Designing a nanobody against an archaeal nuclease domain

The target is a Phage-Barnase-EndoU-ColicinE5/D-RelE like nuclease 2 domain-containing protein from a Candidatus Bathyarchaeota archaeon, possibly just one domain of it. The site spans helices, strands and loops, mixing basic side chains with aromatic and aliphatic ones.

Target sequence: MEGCDEFTVSDNVVKHVFKRHRDWVNMIGLRSVEDVKTFMMDVLKRPDEVYRDNFNGNIRYFLRRISDDYWLCVITVGSEARTAYLINQKKYSRYRVARWL

The binder is a 116-residue nanobody, starting from: QVQLQESGGGLVQAGGSLRLSCVASGRMSPNSTMVWFRQAPGKERKFVAAIEGNKYKYAESVKGRFTISRDNAKNTVHLQMNSLKPEDTAVYYCHSENISGPDDYWGKGTQVTVSS

Backbone model:
Amino acid sequence: MEGCDEFTVSDNVVKHVFKRHRDWVNMIGLRSVEDVKTFMMDVLKRPDEVYRDNFNGNIRYFLRRISDDYWLCVITVGSEARTAYLINQKKYSRYRVARWL
Amino acid sequence: QVQLQESGGGLVQAGGSLRLSCVASGRMSPNSTMVWFRQAPGKERKFVAAIEGNKYKYAESVKGRFTISRDNAKNTVHLQMNSLKPEDTAVYYCHSENISGPDDYWGKGTQVTVSS
Repeated sequence: MEGCDEFTVSDNVVKHVFKRHRDWVNMIGLRSVEDVKTFMMDVLKRPDEVYRDNFNGNIRYFLRRISDDYWLCVITVGSEARTAYLINQKKYSRYRVARWL
Repeated sequence: QVQLQESGGGLVQAGGSLRLSCVASGRMSPNSTMVWFRQAPGKERKFVAAIEGNKYKYAESVKGRFTISRDNAKNTVHLQMNSLKPEDTAVYYCHSENISGPDDYWGKGTQVTVSS
């Protein structure tokens, strides 16, 4: 039986996301660093789609569909989350051909 | 913020070669992915080649004919295009993005025309 990957979402990364990528944090209505961490962990545990980076096999992209127009993308290196940000449908399509395996 | 400027396009006969350059104004991180797209009249932009660090990817239609390379000292990416065919005719766009954020940048494009 397939087990879950174990991921780390550090407080430093969550603070970075909370401060630097506030557009999706505000859009979803998350109000605290802990809310952001919980949501990022949820995406990592239950992604809609997962892709590996074409250039570095240690990098993965975990996607959650937020709306018709937007995806939340949580990026990991190994088992460690490094950032999360919103991408629109046009950027999603471009990543599919240029960036993801 | 990055601004991109392409050069090296032009008119060339089939079988010929061209070398495109894309110069970035501002700092081009080694972690940035630099991508060439092309757009033929009436069609959508299509992926041609990408480079990140010293790794690369090519569209199937250009493998063996095109070579992407990067000169970090000059903030420049090149696309060497050999054995050109009329179907390579397009505006070629330089594109930059980084995994750390959703921001991306496009140049204004350079025309490549391959005559028979």

All structures here are computed, and effects on binding are judged from those models rather than measured. Numbering runs sequentially along each chain, without an antibody scheme. Each trial makes replacements in the parent sequence, the best binder design so far.

Would Val35Phe outcompete the parent sequence for the target? Plausibly not; they are predicted to be evenly matched. In CDR1, valine only grazes target Ala98, while phenylalanine rests against it. Binder Glu97 also trades contact with target Tyr95 for a salt bridge to target Arg99, with no net gain. Val35 stays.

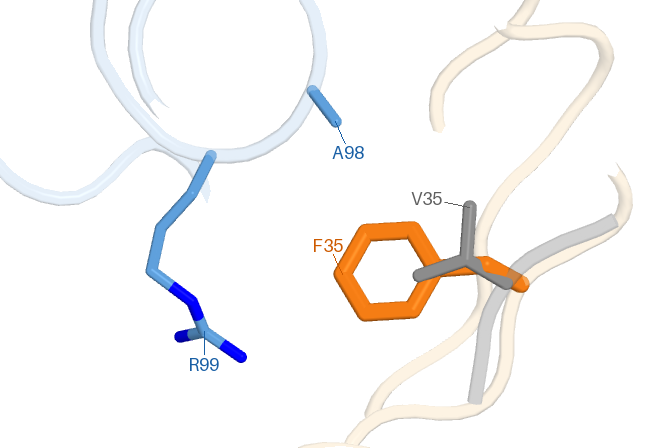
Val35Phe near target Ala98 and Arg99, with the old side chain gray, the new one orange and target residues blue. Here and below, any dashes link polar atoms that lie close in one sampled model; a bond that most other predictions lack is treated as absent in the text.

Is Ala50Leu + Ile99Met predicted to be a poorer binder? Yes, much poorer. In CDR2, Ala50 touches target Phe55. In CDR3, Ile99 lies against target Ile59 and Arg99 and makes a backbone hydrogen bond to target Tyr85. The variant cannot be placed reliably, so neither replacement can be singled out. Both are dropped.

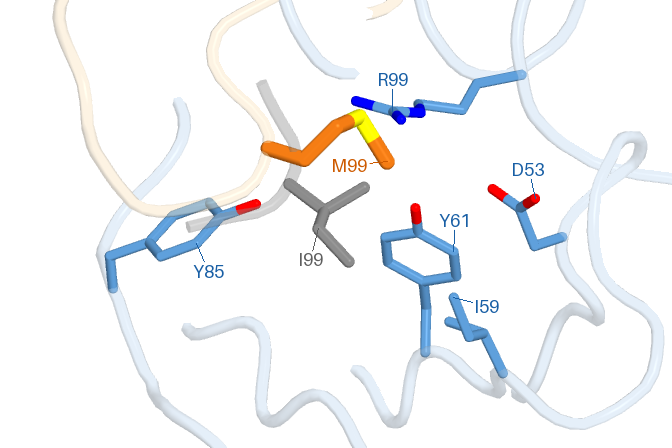
Ile99Met, laid onto the earlier pose, with target Ile59, Tyr85 and Arg99.

What is the expected affinity change for Lys57Arg? None to speak of. Either CDR2 side chain lies along target Asn54 and Phe55 and hydrogen-bonds to the target's Val97 backbone. Arginine also reaches the backbone of target Ala98 and Leu101, but binder His95 loses its hydrogen bond to target Arg94, perhaps offsetting that. Lysine stays.

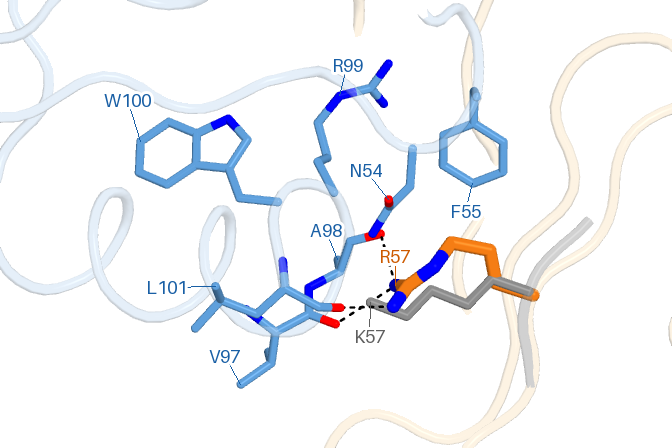
Lys57Arg with target Asn54, Phe55, Val97, Ala98 and Leu101.

Would Lys55Ile outcompete the parent sequence? No, it is predicted to lose. This CDR2 lysine leans on target Phe55 and hydrogen-bonds to its backbone. Isoleucine's shorter, branched side chain cannot donate that bond, which may contribute, though the variant gives no dependable pose to check. Lys55 is kept.

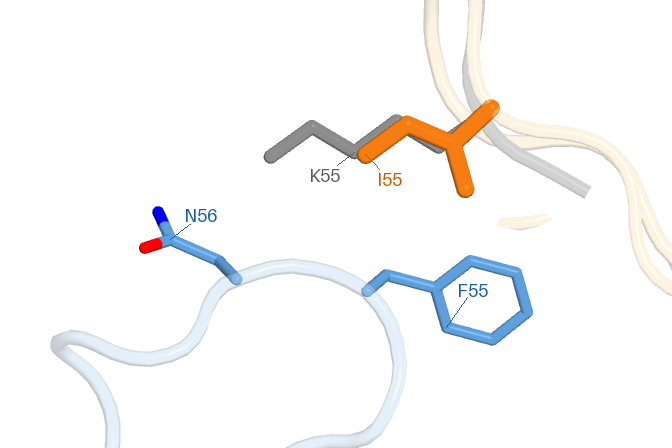
Lys55Ile beside target Phe55 and Asn56.

Is Lys57Phe a poorer binder in the models? Yes, by a wide margin, and its placement is uncertain. A rigid ring may fit badly where lysine threads past target Asn54 and Phe55 to the target backbone. The replacement is discarded.

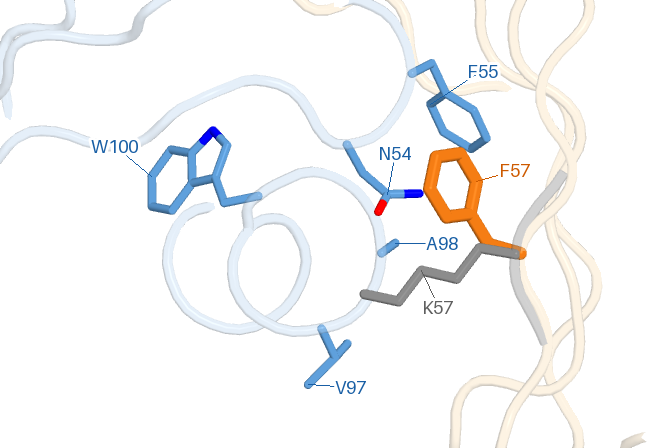
Lys57Phe, laid onto the earlier pose, with target Asn54, Phe55 and Val97.

What affinity change is expected for Gly101Asn + Asp104Phe? A decrease. In CDR3, Gly101 hardly meets the target, but Asp104 forms salt bridges with target Lys91 and Arg94. Removing an acid from that basic patch is a likely cost, although the paired change and an unreliable pose leave this open. Neither is kept.

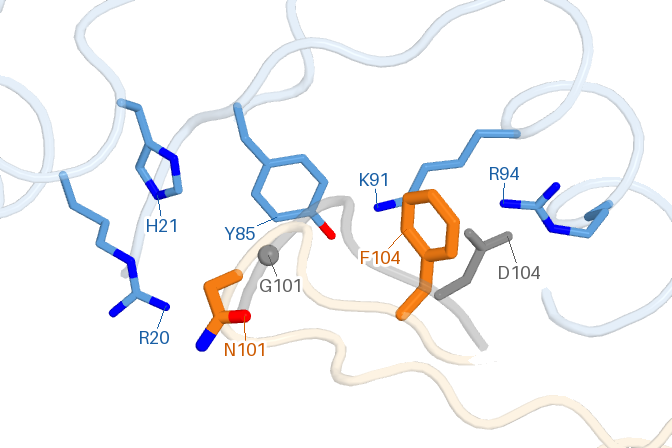
Gly101Asn + Asp104Phe with target His21, Tyr85, Lys91 and Arg94.

Would Glu52Arg outcompete the parent sequence? Yes, the models suggest it would. This CDR2 glutamate pairs with target Arg99 but sits close to the like charge of target Asp53. Arginine forms a salt bridge with that aspartate and keeps contact with target Phe55, while binder Glu97 takes over the pairing with target Arg99. Relief of repulsion plausibly explains the gain. Arg52 joins the parent sequence.

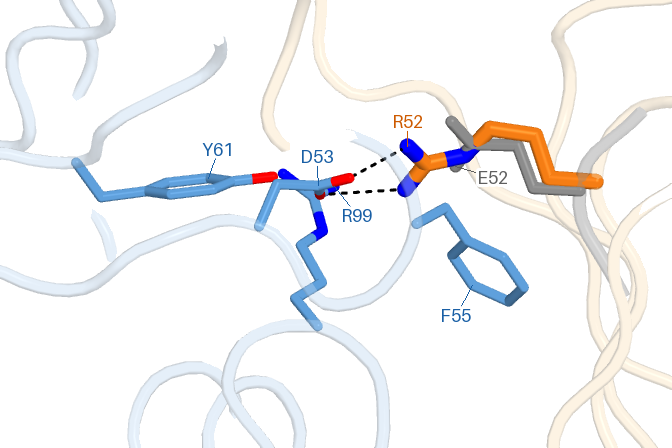
Glu52Arg with target Asp53, Phe55 and Arg99.

Is Ala50Val + Asn98Gly predicted to bind more poorly? Yes, far more poorly. In CDR3, glycine keeps asparagine's backbone hydrogen bond to target Arg99. However, the binder shifts: Val50 meets target Leu101, and binder Thr33 and Lys55 let go of target Phe55. Crowding at position 50 or a looser CDR3 could be responsible. Both are dropped.

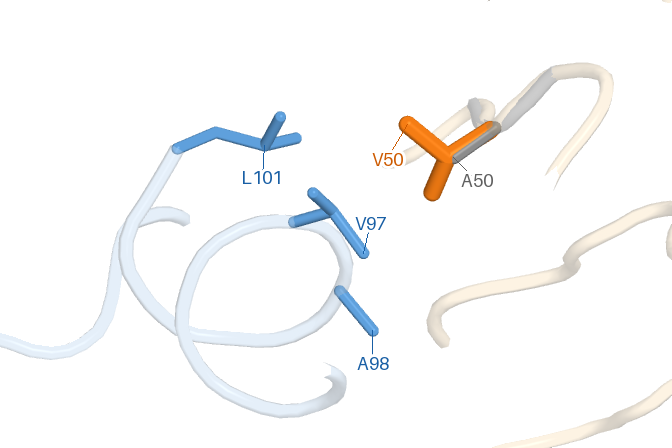
Ala50Val, with the old binder laid onto the new pose, near target Val97, Ala98 and Leu101.

What is the expected affinity change for Thr33Leu + Gly101Thr? An increase. In CDR1, threonine touches target Phe55, whereas leucine spans both that ring and target Ala98, a good match for nonpolar surface. Thr101, like glycine, makes only glancing contact. Leucine offers the more visible explanation, but its effect is not isolated. Both carry forward.

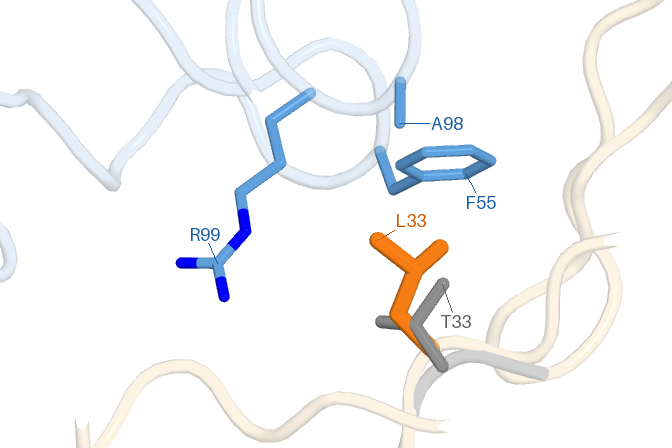
Thr33Leu with target Phe55, Ala98 and Arg99.

Would Asn98His + Ser100Trp outcompete the parent sequence? Yes, it is predicted to. In CDR3, serine only brushes target Thr83 and Tyr85, while tryptophan spreads across target Ile59, Ile75, Val77 and Arg82. His98 makes a backbone hydrogen bond to target Arg99, where asparagine now has little contact. Covering that largely hydrophobic strand surface probably helps, though the pair shares the credit. Both are adopted.

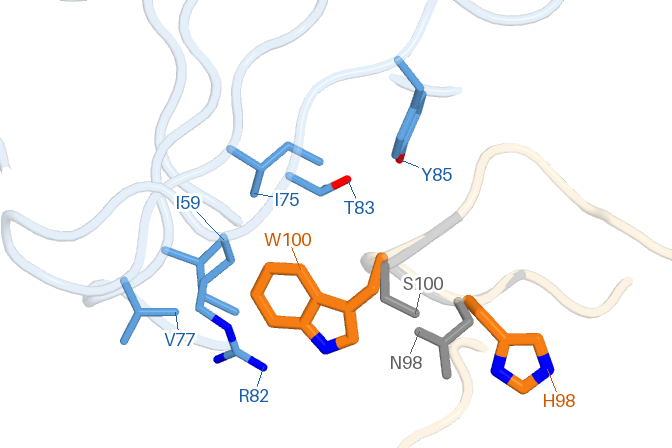
Asn98His + Ser100Trp with target Ile59, Ile75, Val77 and Arg82.

Is Ile99Leu + Pro102Gly a poorer binder? No, it is predicted to be a better one. Leucine contacts target Tyr61 where isoleucine now contacts target Ile75. Gly102, also in CDR3, gives up proline's packing against target Tyr85. The backbone hydrogen bonds to target Tyr85 and Lys91 survive, so the loop may simply settle more comfortably. Both enter the parent sequence.

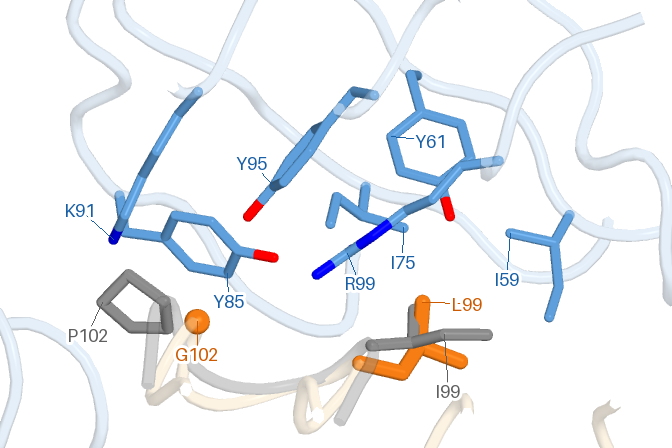
Ile99Leu + Pro102Gly with target Tyr61, Ile75, Tyr85 and Lys91.

What affinity change is expected for Lys57Arg + Thr101Val? A decrease. Arginine lacks the hydrogen bond that lysine now makes to the target's Trp100 backbone, and binder Ala50 loses target Phe55. Yet valine keeps threonine's contact with target Arg20 and adds a backbone bond to target His21. Since Arg57 was neutral earlier, these mixed contacts give no clear cause. Neither is kept.

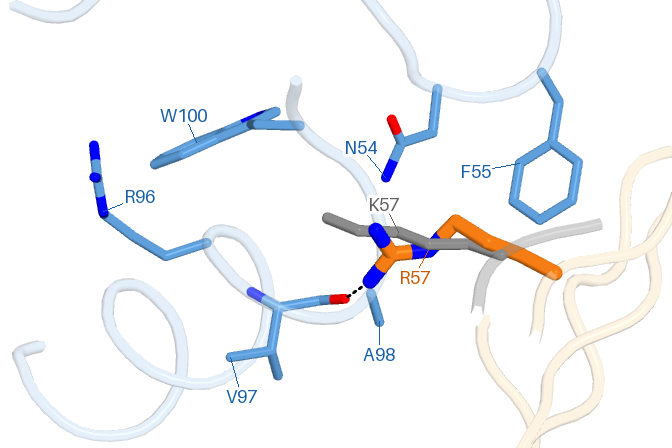
Lys57Arg with target Asn54, Phe55, Val97 and Trp100.

Would Lys57Leu + Glu97Asp outcompete the parent sequence? Plausibly not; the models put them level. Leucine retains only the contact with target Phe55. In CDR3, the shorter aspartate still pairs with target Arg99 but loses target Arg94 and Tyr95. New backbone hydrogen bonds from binder His98 and Leu99 to target Arg99 may compensate. Evidently position 57 can do without a charge in this setting, but the parent sequence stands.

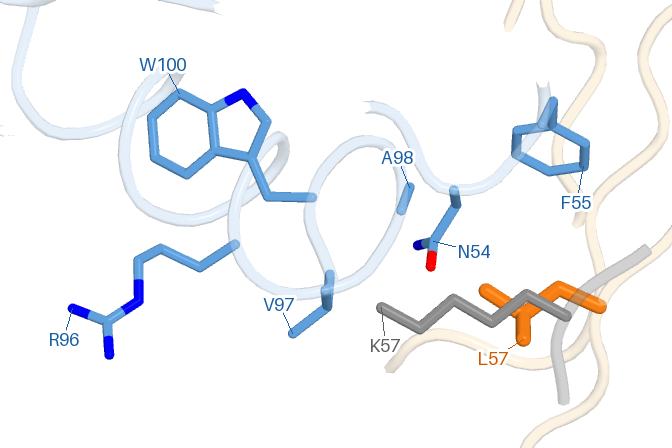
Lys57Leu with target Asn54, Phe55, Val97 and Trp100.

Is Ile51Thr + Arg52Trp modelled as a poorer binder? Yes, poorer. In CDR2, position 51 scarcely reaches target Phe55 either way. Tryptophan touches target Phe55, Asn56 and Ile59 but forfeits the salt bridge to target Asp53, and binder Glu97 loses its bridge to target Arg99. The altered charge pairing may matter, as may Thr51's effect on the loop. Both are dropped.

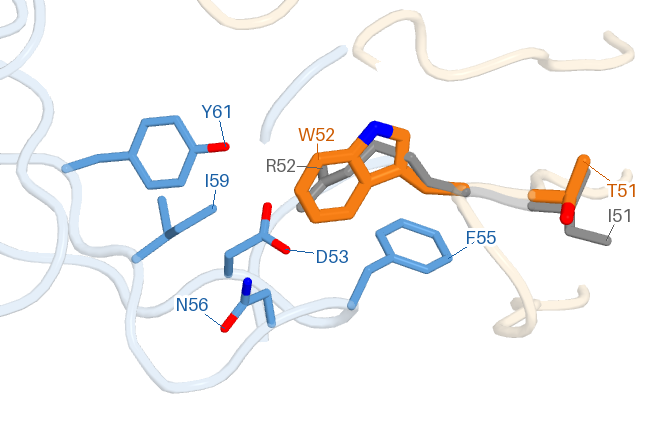
Ile51Thr + Arg52Trp with target Asp53, Phe55, Asn56 and Ile59.

What is the expected affinity change for Leu99Phe? A large decrease. Leucine sits against target Tyr61 with its backbone bonded to target Tyr85. Phenylalanine loses both, lying instead against target Asp53, Ile59 and Arg99 and bonding to that arginine through its backbone. The ring seems too bulky for leucine's niche. Leu99 stays.

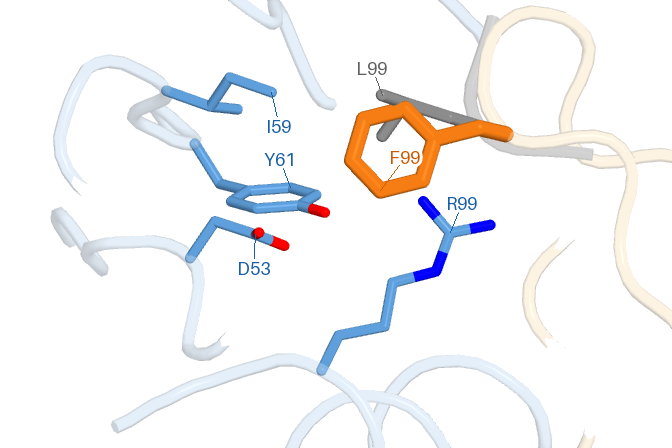
Leu99Phe with target Asp53, Ile59, Tyr61 and Arg99.

Would Arg52Lys + Leu99Gly outcompete the parent sequence? No, it is predicted to lose heavily. Lysine still touches target Phe55 but, despite its charge, misses the salt bridge to target Asp53. Glycine has no lasting contact, giving up target Tyr61 and Tyr85. Either loss could matter, and neither replacement is kept.

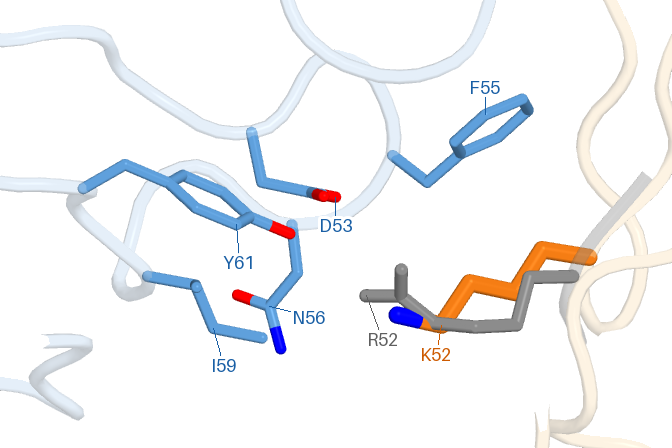
Arg52Lys with target Asp53 and Phe55.

Is Leu33Val a poorer binder? No, it is predicted to be equivalent. Valine keeps target Phe55 and trades target Ala98 for Arg99, so a smaller aliphatic group appears sufficient. Binder Arg52 also loses its salt bridge to target Asp53, suggesting that bridge is not indispensable. Leu33 remains.

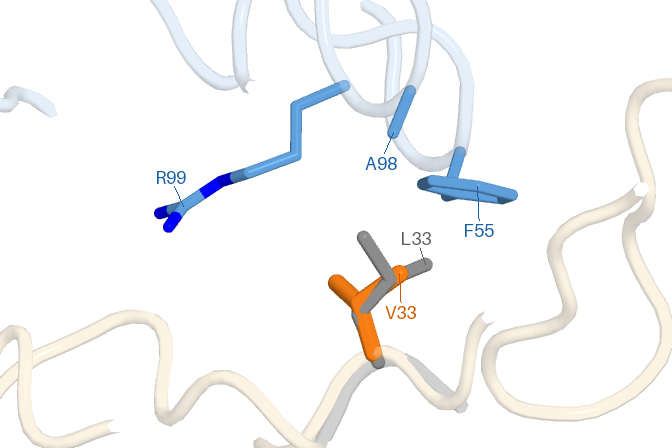
Leu33Val with target Phe55, Ala98 and Arg99.

What affinity change is expected for Leu99Met + Gly102Ser? A decrease. Both keep their backbone hydrogen bonds, methionine adds target Ile59 to the Tyr61 contact, and serine touches target Tyr85. Binder Glu97 loses target Tyr95, but the contacts do not clearly explain the decline. Both are dropped.

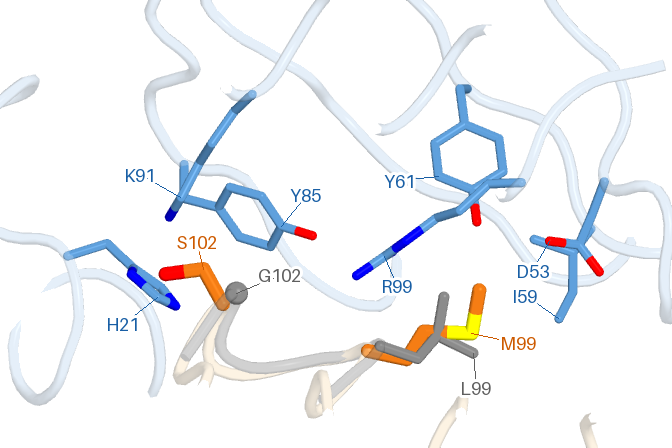
Leu99Met + Gly102Ser with target Ile59, Tyr61, Tyr85 and Lys91.

The best design overall is Thr33Leu + Glu52Arg + Asn98His + Ile99Leu + Ser100Trp + Gly101Thr + Pro102Gly. It has a confidently modelled interface and is predicted to bind far better than the starting nanobody.

Final sequence: QVQLQESGGGLVQAGGSLRLSCVASGRMSPNSLMVWFRQAPGKERKFVAAIRGNKYKYAESVKGRFTISRDNAKNTVHLQMNSLKPEDTAVYYCHSEHLWTGDDYWGKGTQVTVSS

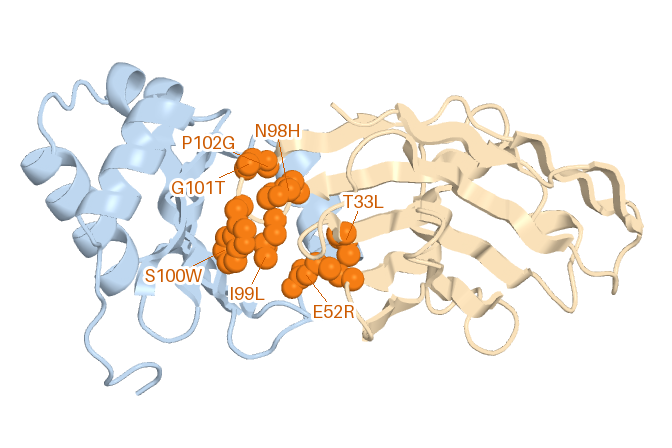
The final complex, with the target pale blue, the binder pale orange and side chains that differ from the start as orange spheres.

Around target Phe55, the predictions favor leucine or valine at binder position 33, lysine at 55, and lysine at 57, where arginine and leucine are tolerated in some settings. Arginine at 52 suits target Asp53. Alanine is the safest choice at 50, since larger residues there appear only in much poorer pairs.

On the target's strands, the models favor binder Leu99 against target Tyr61 and binder Trp100 over target Ile75, Val77 and Arg82, with binder Gly102 nearby, although each arrived with a partner. The basic helices call for acids: binder Glu97 meets target Arg94 and Arg99, binder Asp103 meets target Arg20, and binder Asp104 meets target Arg94. Framework Phe37 and Phe47, never varied, rest on target Arg94 and on target Val97 and Ala98, respectively.

The predictions argue against phenylalanine at binder positions 57 and 99, isoleucine at 55, and an acid facing target Asp53. Less firmly, because the evidence comes from pairs, they discourage methionine or glycine at 99, tryptophan or lysine at 52, and removing the acid at 104.